Student: The target is a DUF2695 domain-containing protein from Bacteroidota: MPPKEEKQQRRQLHKERAQKDKMEFLRNLPLAQQTITDLFDNLDSELEFNGCEHDYTLTDRFLALQEIKLTDQMIEWFQDNGGYCDCEILWNIEEKFE

The starting antibody Fv, numbered sequentially along each chain, is: VH: QVQLVQSGAEVKKPGSSVKVSCKASGGTLSSSPVSWVRQAPGQGLEWMGWIKARTGRTNYAQKFQGRVIITADESSNTAYMELNSLKSEDTAVYYCAKDIGSSLSSPGSDLSQVLVIWGQGTMVTVSS VL: DIVLTQTPLSLPVSLGDQASISCRSSQSLVHGGGNIYLHWYLQKPGQSPKLLIYKVSNRLSGVPDRFSGSGSGTDFTLKISRVEAEDLGVYFCSQGHGRPRWTFGAGTKLELK

Structure prediction before any mutation:
Amino acid sequence: MPPKEEKQQRRQLHKERAQKDKMEFLRNLPLAQQTITDLFDNLDSELEFNGCEHDYTLTDRFLALQEIKLTDQMIEWFQDNGGYCDCEILWNIEEKFE
Amino acid sequence: QVQLVQSGAEVKKPGSSVKVSCKASGGTLSSSPVSWVRQAPGQGLEWMGWIKARTGRTNYAQKFQGRVIITADESSNTAYMELNSLKSEDTAVYYCAKDIGSSLSSPGSDLSQVLVIWGQGTMVTVSS
Amino acid sequence: DIVLTQTPLSLPVSLGDQASISCRSSQSLVHGGGNIYLHWYLQKPGQSPKLLIYKVSNRLSGVPDRFSGSGSGTDFTLKISRVEAEDLGVYFCSQGHGRPRWTFGAGTKLELK
């Protein structure tokens, strides 16, 4: 196989894997996607004003206003995606939706 | 691999404005925030602000609030930094920079939220 | 804003010397889960800054193992075990995380005696 065609096959394989990974990520959300993106908007505003306590204080407050309890399952999902506090949820997780 | 290519050097008069462009290639501009950092001759690095290209959200350093406007155009894969009311103190090299981005196709990257990819810099000289 | 104070601002060395550069933060950089977003860059004359060490102690691929980073909380150190000519230039520490404004130390110029 010519090197150019082998390079194209590798690019196609990477593209298919990326699409599969994105679909699995979106299938396993612990909240409705709109609720999660609304959380990012809320954190963006609240962190500017209040800073981060390096815990989930702002996330818990936002979810409570939506009548949603912050569960251990949700926390596990945040941590699996690099979110160990409010600022890390915004920093590390929002980019996965973009 | 993502590369950032900036517009060419500019000479400006005090009181005018400059708009520097930063075009991404080998990846999308929206994969991670784009930061602007400047460096006056013989001085250190000074972060000016960032933009998240997909959403248009910005964050500006307090020093530049009201004078800097950072924008992005996803269709041209280009970010822009405009600095208004130029003074001689604004003479500097202006860099755009980004992290590698949180990619679902590249799991385990520790380089998210670290300015890894830097443009070549754009010299802006402000003199009368 | 978080202030990063580097010392020394100028560090004259001979080739082969050990060099040590300090970066002190005005407040703790520790986040949830213990992450610390403190990084080190080298800038050579006429070049863009290049990342050396990220998150305190992790060397970027291709960075020689004579470079090491350490520290915790507010006090961080970059060490070069044996300075080579290509190591000369200005070293910057930086910090940044989700809502932080990125900030940089003033730089440490590593130069020959």

Tutor: All structures and binding outcomes here come from computation, not measurement.

Student: What happens with heavy-chain P33W and light-chain P100A?

Tutor: Predicted affinity is lower, so the start remains the incumbent. Heavy-chain P33 grazes target E95, whereas the tryptophan lies against target W91. Meanwhile heavy-chain Q113 stops packing there, and heavy-chain K52 trades its salt bridge from target E94 to E98, so the bulky ring may disturb its neighbours. Light-chain position 100 has no stable contact either way.

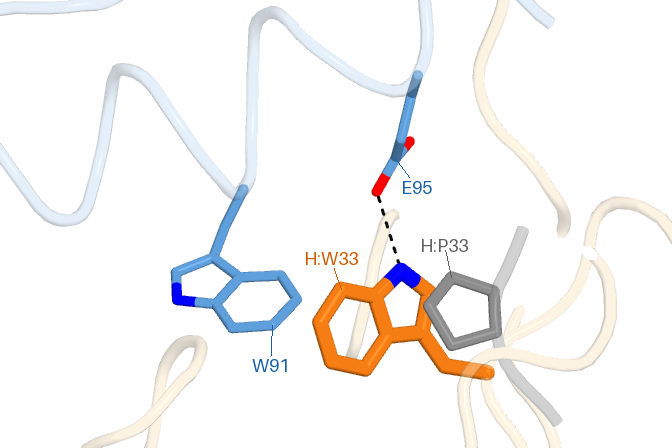
Heavy-chain P33W near target W91 and E95, with the old side chain gray, the new one orange and target residues blue. Throughout, dashed lines are the polar contacts of just the one model drawn; the text goes by what most predictions agree on, which may be fewer bonds.

Student: And light-chain Y37F with R99P?

Tutor: That pair is predicted to bind worse. It removes the Y37 hydroxyl that hydrogen-bonds to target E88 and the R99 charge that pairs with target D44 and E48. The variant cannot be placed reliably, so its new contacts are unknown.

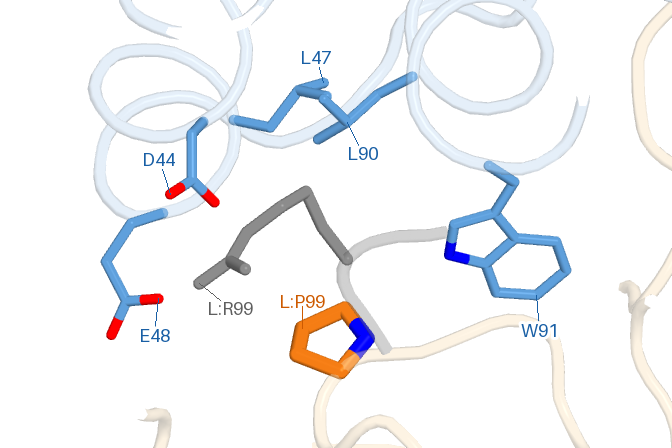
Light-chain R99P, laid onto the earlier pose, near target D44, L47 and E48.

Student: What about heavy-chain K52E with light-chain G98M?

Tutor: It is predicted to bind more weakly. Heavy-chain K52 forms a salt bridge with target E94, which a glutamate would probably repel. Light-chain G98 skims target W91, but the new pose is too uncertain to show where methionine goes.

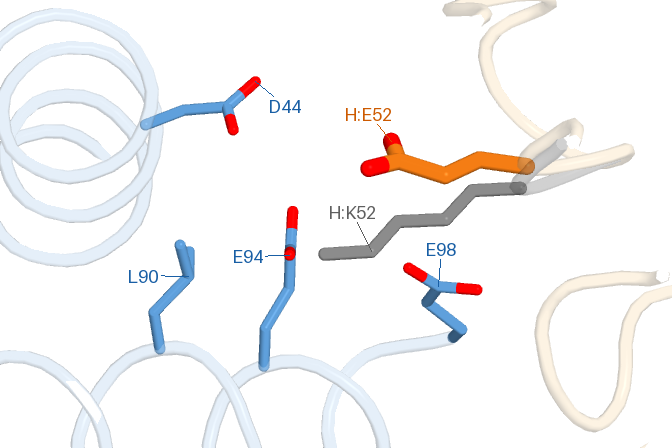
Heavy-chain K52E, laid onto the earlier pose, near target E94 and E98.

Student: How do heavy-chain K52T and light-chain R99L fare?

Tutor: Predicted affinity is far lower. No dependable pose emerges, but neither new side chain can supply the old salt bridges to target E94, D44 and E48. This acidic surface seems to need positive partners.

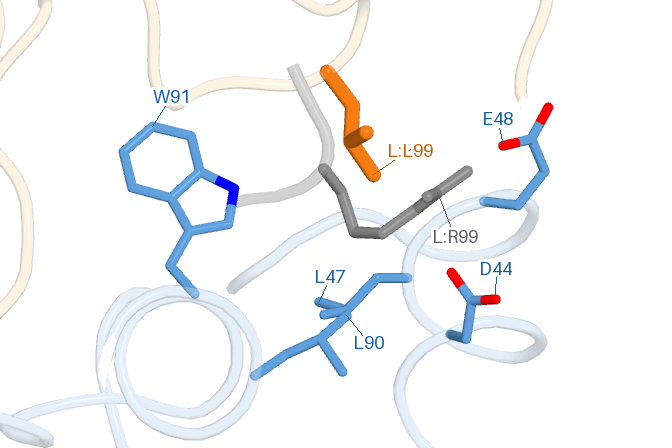
Light-chain R99L, laid onto the earlier pose, near target D44, L47 and E48.

Student: What do heavy-chain S32G and L104F do?

Tutor: This design is predicted to bind more tightly and becomes the incumbent. In CDR-H3, phenylalanine meets the same target residues as leucine: D21, K22, F25 and K96. Its broad ring may fit better against F25 and the lysines' hydrocarbon stems. Heavy-chain position 32 still only brushes target E95, and light-chain H31 gains contact with target C87. Neither replacement can take sole credit.

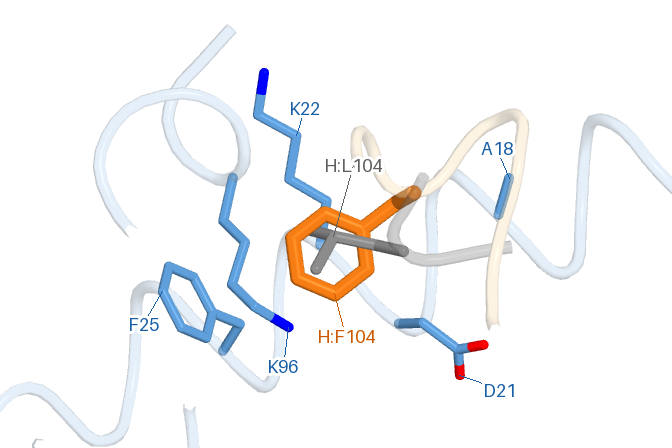
Heavy-chain L104F among target D21, K22, F25 and K96.

Student: From there, what about light-chain Y37G and R99P?

Tutor: Together they are predicted to be harmful. Glycine gives up the hydrogen bond to target E88, and light-chain N35 loses its own bond to that residue. R99 only grazes target L47 and E48 in this incumbent, while proline settles against target W91, apparently without making up the loss.

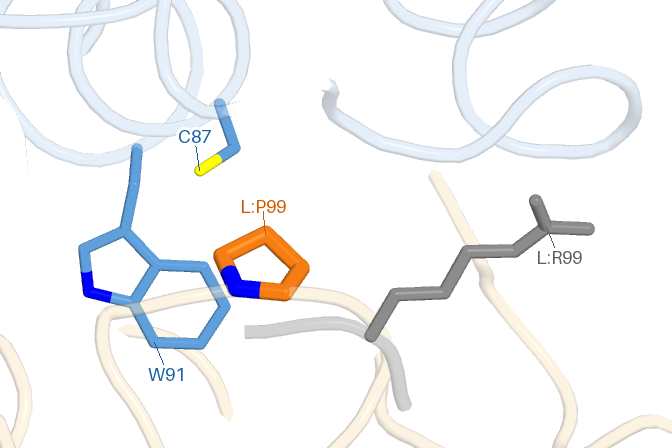
Light-chain R99P near target C87 and W91, with the old binder laid onto the new pose.

Student: And heavy-chain D99N with light-chain G32L?

Tutor: The variant is predicted to bind worse. Asparagine removes a negative charge close to target E95 and lightly touches W91, which sounds favorable. Leucine, however, loses glycine's faint contacts with target C85 and E88, and light-chain H97 loses a hydrogen bond to target N92. Added bulk in CDR-L1 may outweigh any electrostatic relief.

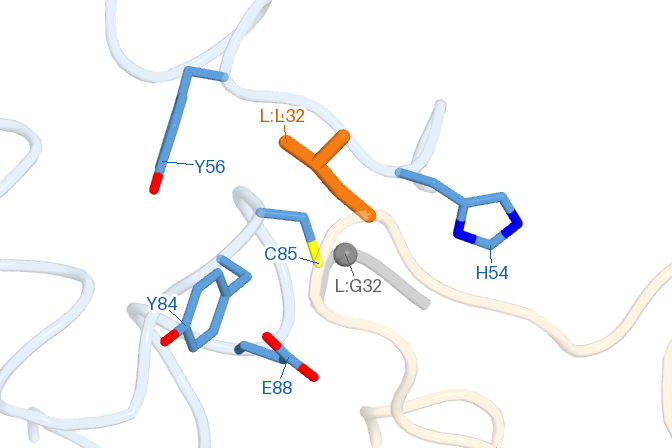
Light-chain G32L near target H54, Y56, Y84, C85 and E88.

Student: What comes of heavy-chain G101R and F104W?

Tutor: Predicted affinity is about the same, so the incumbent stays. Arginine rests against target E95, which glycine hardly reaches. Tryptophan keeps phenylalanine's contacts, adding target A18 and a hydrogen bond to the backbone of target K96. The site seems to accept a larger ring, but the extra contacts bring no net gain.

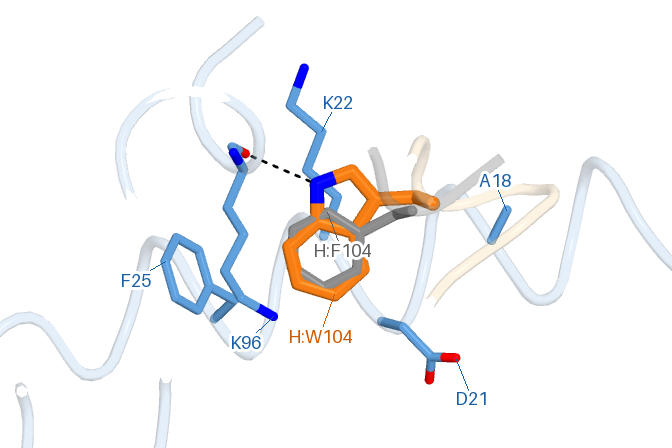
Heavy-chain F104W among target A18, D21, K22, F25 and K96.

Student: Suppose a round pairs heavy-chain F104L with light-chain G32S?

Tutor: Then predicted affinity is lower. Leucine lacks phenylalanine's contact with target D21, while serine skims the same target residues as glycine. That fits a preference for an aromatic at heavy-chain 104, though the serine may share the blame.

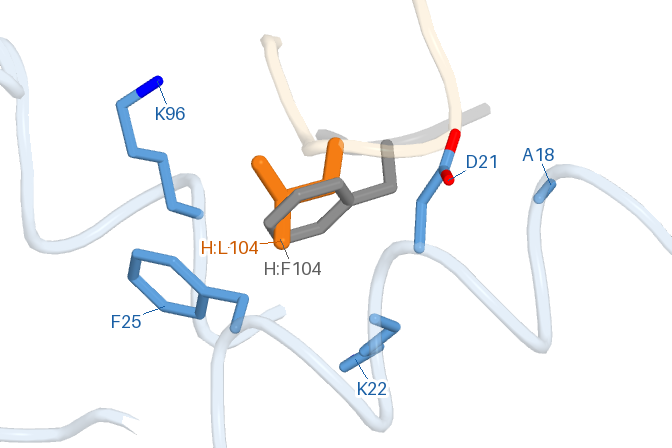
Heavy-chain F104L among target D21, K22, F25 and K96.

Student: How about heavy-chain K52R and light-chain G96L?

Tutor: They are predicted to be helpful, and both pass into the new incumbent. Lysine forms a salt bridge with target E94 alone, whereas arginine's broad charged group spans E94 and E98. In CDR-L3, glycine has no lasting contact, but leucine offers a hydrophobic surface to target W91. Hydrogen bonds also appear from the heavy-chain G32 backbone to target E98 and from light-chain H31 to target H54. Either replacement, or both, could account for the gain.

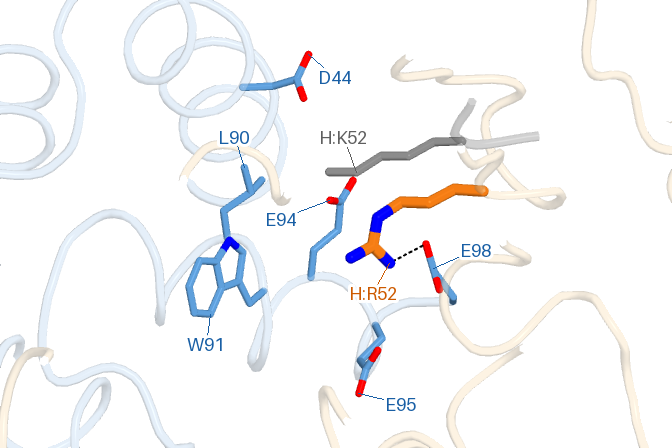
Heavy-chain K52R near target W91, E94 and E98.

Student: What follows from light-chain Y37R and L96M?

Tutor: The design is predicted to bind far more weakly. Y37 hydrogen-bonds to target E88 and N92 and lies against E88 and W91, while arginine offers only a salt bridge to E88. Methionine still meets target W91, but the pose moves and heavy-chain R52 loses target E98. A matching charge seems a poor substitute for tyrosine's fit.

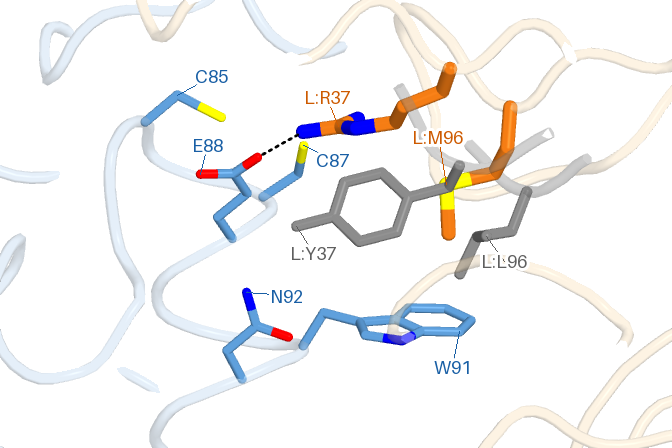
Light-chain Y37R and L96M near target E88, W91 and N92.

Student: And heavy-chain S31A with R54A?

Tutor: These are predicted to be harmless, with no real gain, and are not kept. Position 31 grazes target E98 either way. Alanine at 54 retains contact with target E98 and removes a positive charge near target K22, though light-chain Y37 loses its bond to target N92. This arginine looks dispensable.

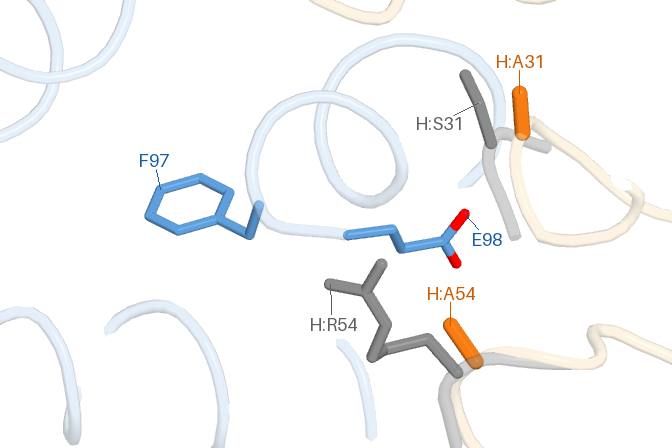
Heavy-chain R54A and S31A near target F97 and E98.

Student: What about heavy-chain G32D and light-chain Y37W?

Tutor: Predicted affinity is much lower. Aspartate loses glycine's backbone bond to target E98 and puts negative charge beside target E95. Tryptophan still hydrogen-bonds to target E88, but lacks tyrosine's packing and its bond to target N92. Both plausibly contribute.

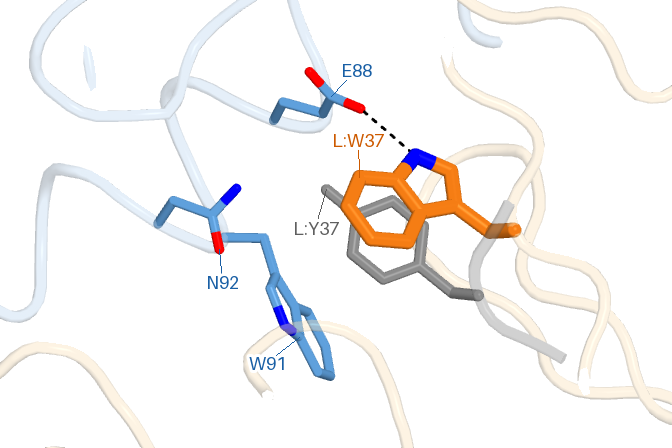
Light-chain Y37W near target E88, W91 and N92.

Student: How does the round with light-chain H31L and P100W go?

Tutor: The result is predicted to bind worse. Leucine keeps histidine's packing against target H54 and W91 but cannot make its hydrogen bond to H54. Tryptophan adds target L90 to proline's contact with W91, yet light-chain G98 loses its backbone bond to target W91, and light-chain R99 its salt bridge to target D44. Proline may help hold CDR-L3 in shape.

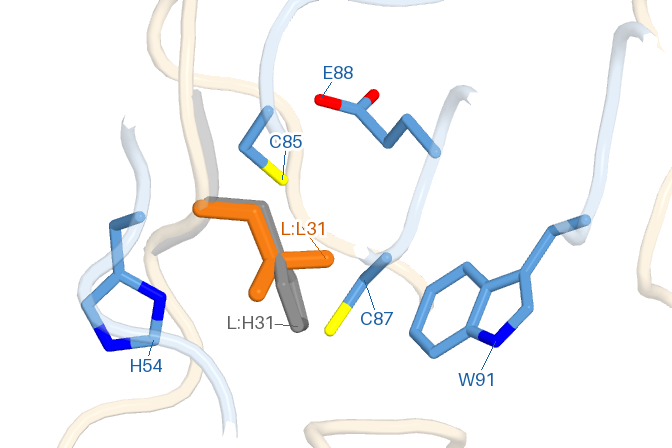
Light-chain H31L near target H54 and W91.

Student: And heavy-chain S30K with R57K?

Tutor: They are predicted to be very harmful. Position 30 remains at the fringe of target E98. R57 forms salt bridges with target D41, D44 and E94, whereas lysine keeps only D41. The likely lesson is that arginine's reach and shape matter here, beyond its charge.

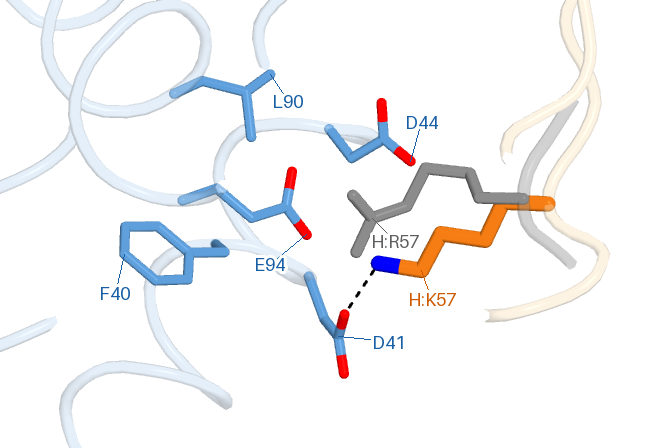
Heavy-chain R57K near target D41, D44 and E94.

Student: What do light-chain G33A and P100R give?

Tutor: Lower predicted affinity. Alanine touches target Y84 more firmly than glycine, and arginine keeps proline's contact with target W91 while adding a salt bridge to E95. The contacts do not explain this result.

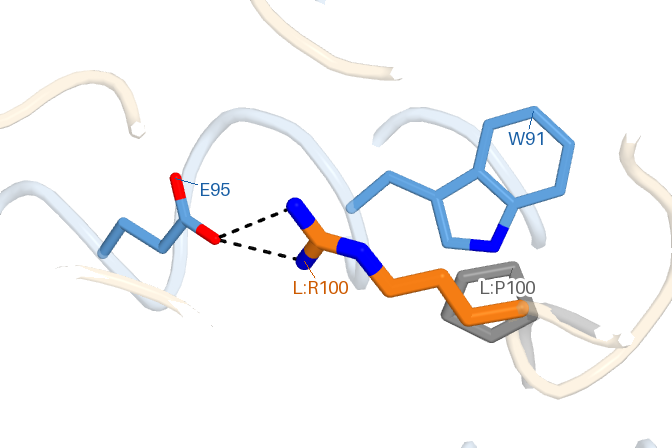
Light-chain P100R near target W91 and E95.

Student: What about light-chain G32S and P100F?

Tutor: That design is predicted to bind far worse. Serine turns glycine's faint contacts into hydrogen bonds to the backbone of target H54 and Y84, and phenylalanine meets target W91 as proline does. However, light-chain H31 and G98 lose their bonds to target H54 and W91, respectively, so the new side chains may distort these loops.

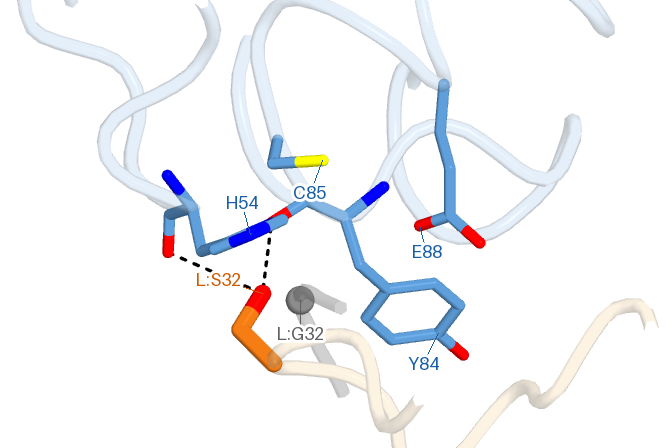
Light-chain G32S near target H54, Y84, C85 and E88.

Student: And heavy-chain G32L together with light-chain G32L?

Tutor: Predicted affinity is far lower. Both leucines only skim the target. Target E98 loses its bond to the backbone of heavy-chain position 32, its salt bridge with heavy-chain R52 and its packing with heavy-chain R54. The glycines may permit a close approach that leucine prevents.

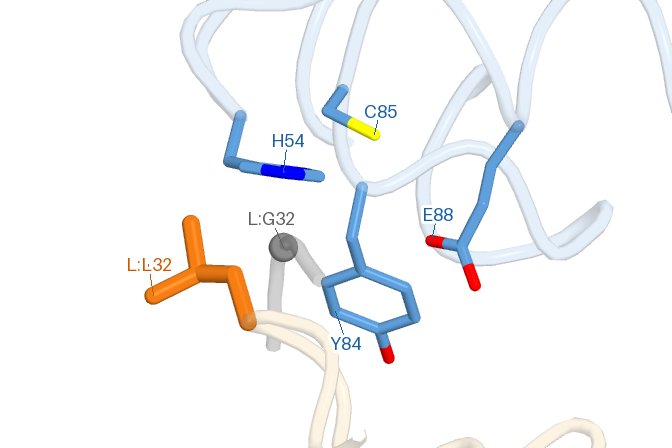
Light-chain G32L near target H54, Y84, C85 and E88.

Student: Which design is best overall?

Tutor: The one carrying heavy-chain S32G, K52R and L104F with light-chain G96L. It is predicted to bind far better than the start, with moderate confidence in the modelled interface: VH: QVQLVQSGAEVKKPGSSVKVSCKASGGTLSSGPVSWVRQAPGQGLEWMGWIRARTGRTNYAQKFQGRVIITADESSNTAYMELNSLKSEDTAVYYCAKDIGSSFSSPGSDLSQVLVIWGQGTMVTVSS VL: DIVLTQTPLSLPVSLGDQASISCRSSQSLVHGGGNIYLHWYLQKPGQSPKLLIYKVSNRLSGVPDRFSGSGSGTDFTLKISRVEAEDLGVYFCSQLHGRPRWTFGAGTKLELK

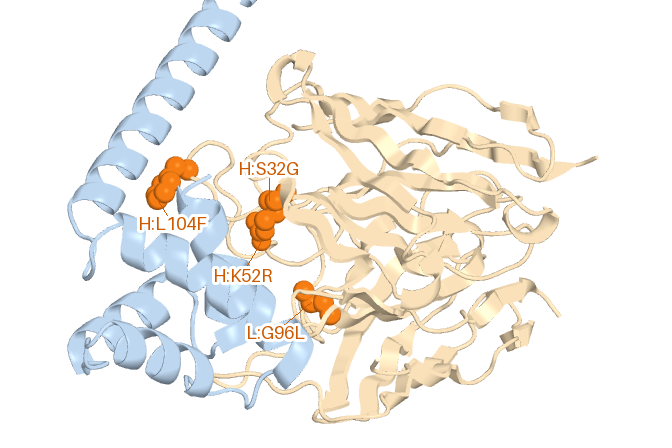
The whole final complex, with the target pale blue, the binder pale orange and side chains that differ from the start as orange spheres.

Student: So what does this target want from a binder?

Tutor: The predictions favor arginines facing its acidic surface: heavy-chain R52 at target E94 and E98, heavy-chain R57 at target D41, D44 and E94, and light-chain R99 and R101 around target E48. They favor an aromatic at heavy-chain 104 beside target F25, and nonpolar light-chain L96 and P100 around target W91. Light-chain Y37 and H31 supply rings that both pack and hydrogen-bond, at target E88 and H54 respectively.

They disfavor acids at heavy-chain 32 or 52, lysine at heavy-chain 57, enlarging either chain's G32, and replacing light-chain Y37, R99 or P100, even when new contacts appear. Because the replacements come in pairs, each single-position preference remains an inference.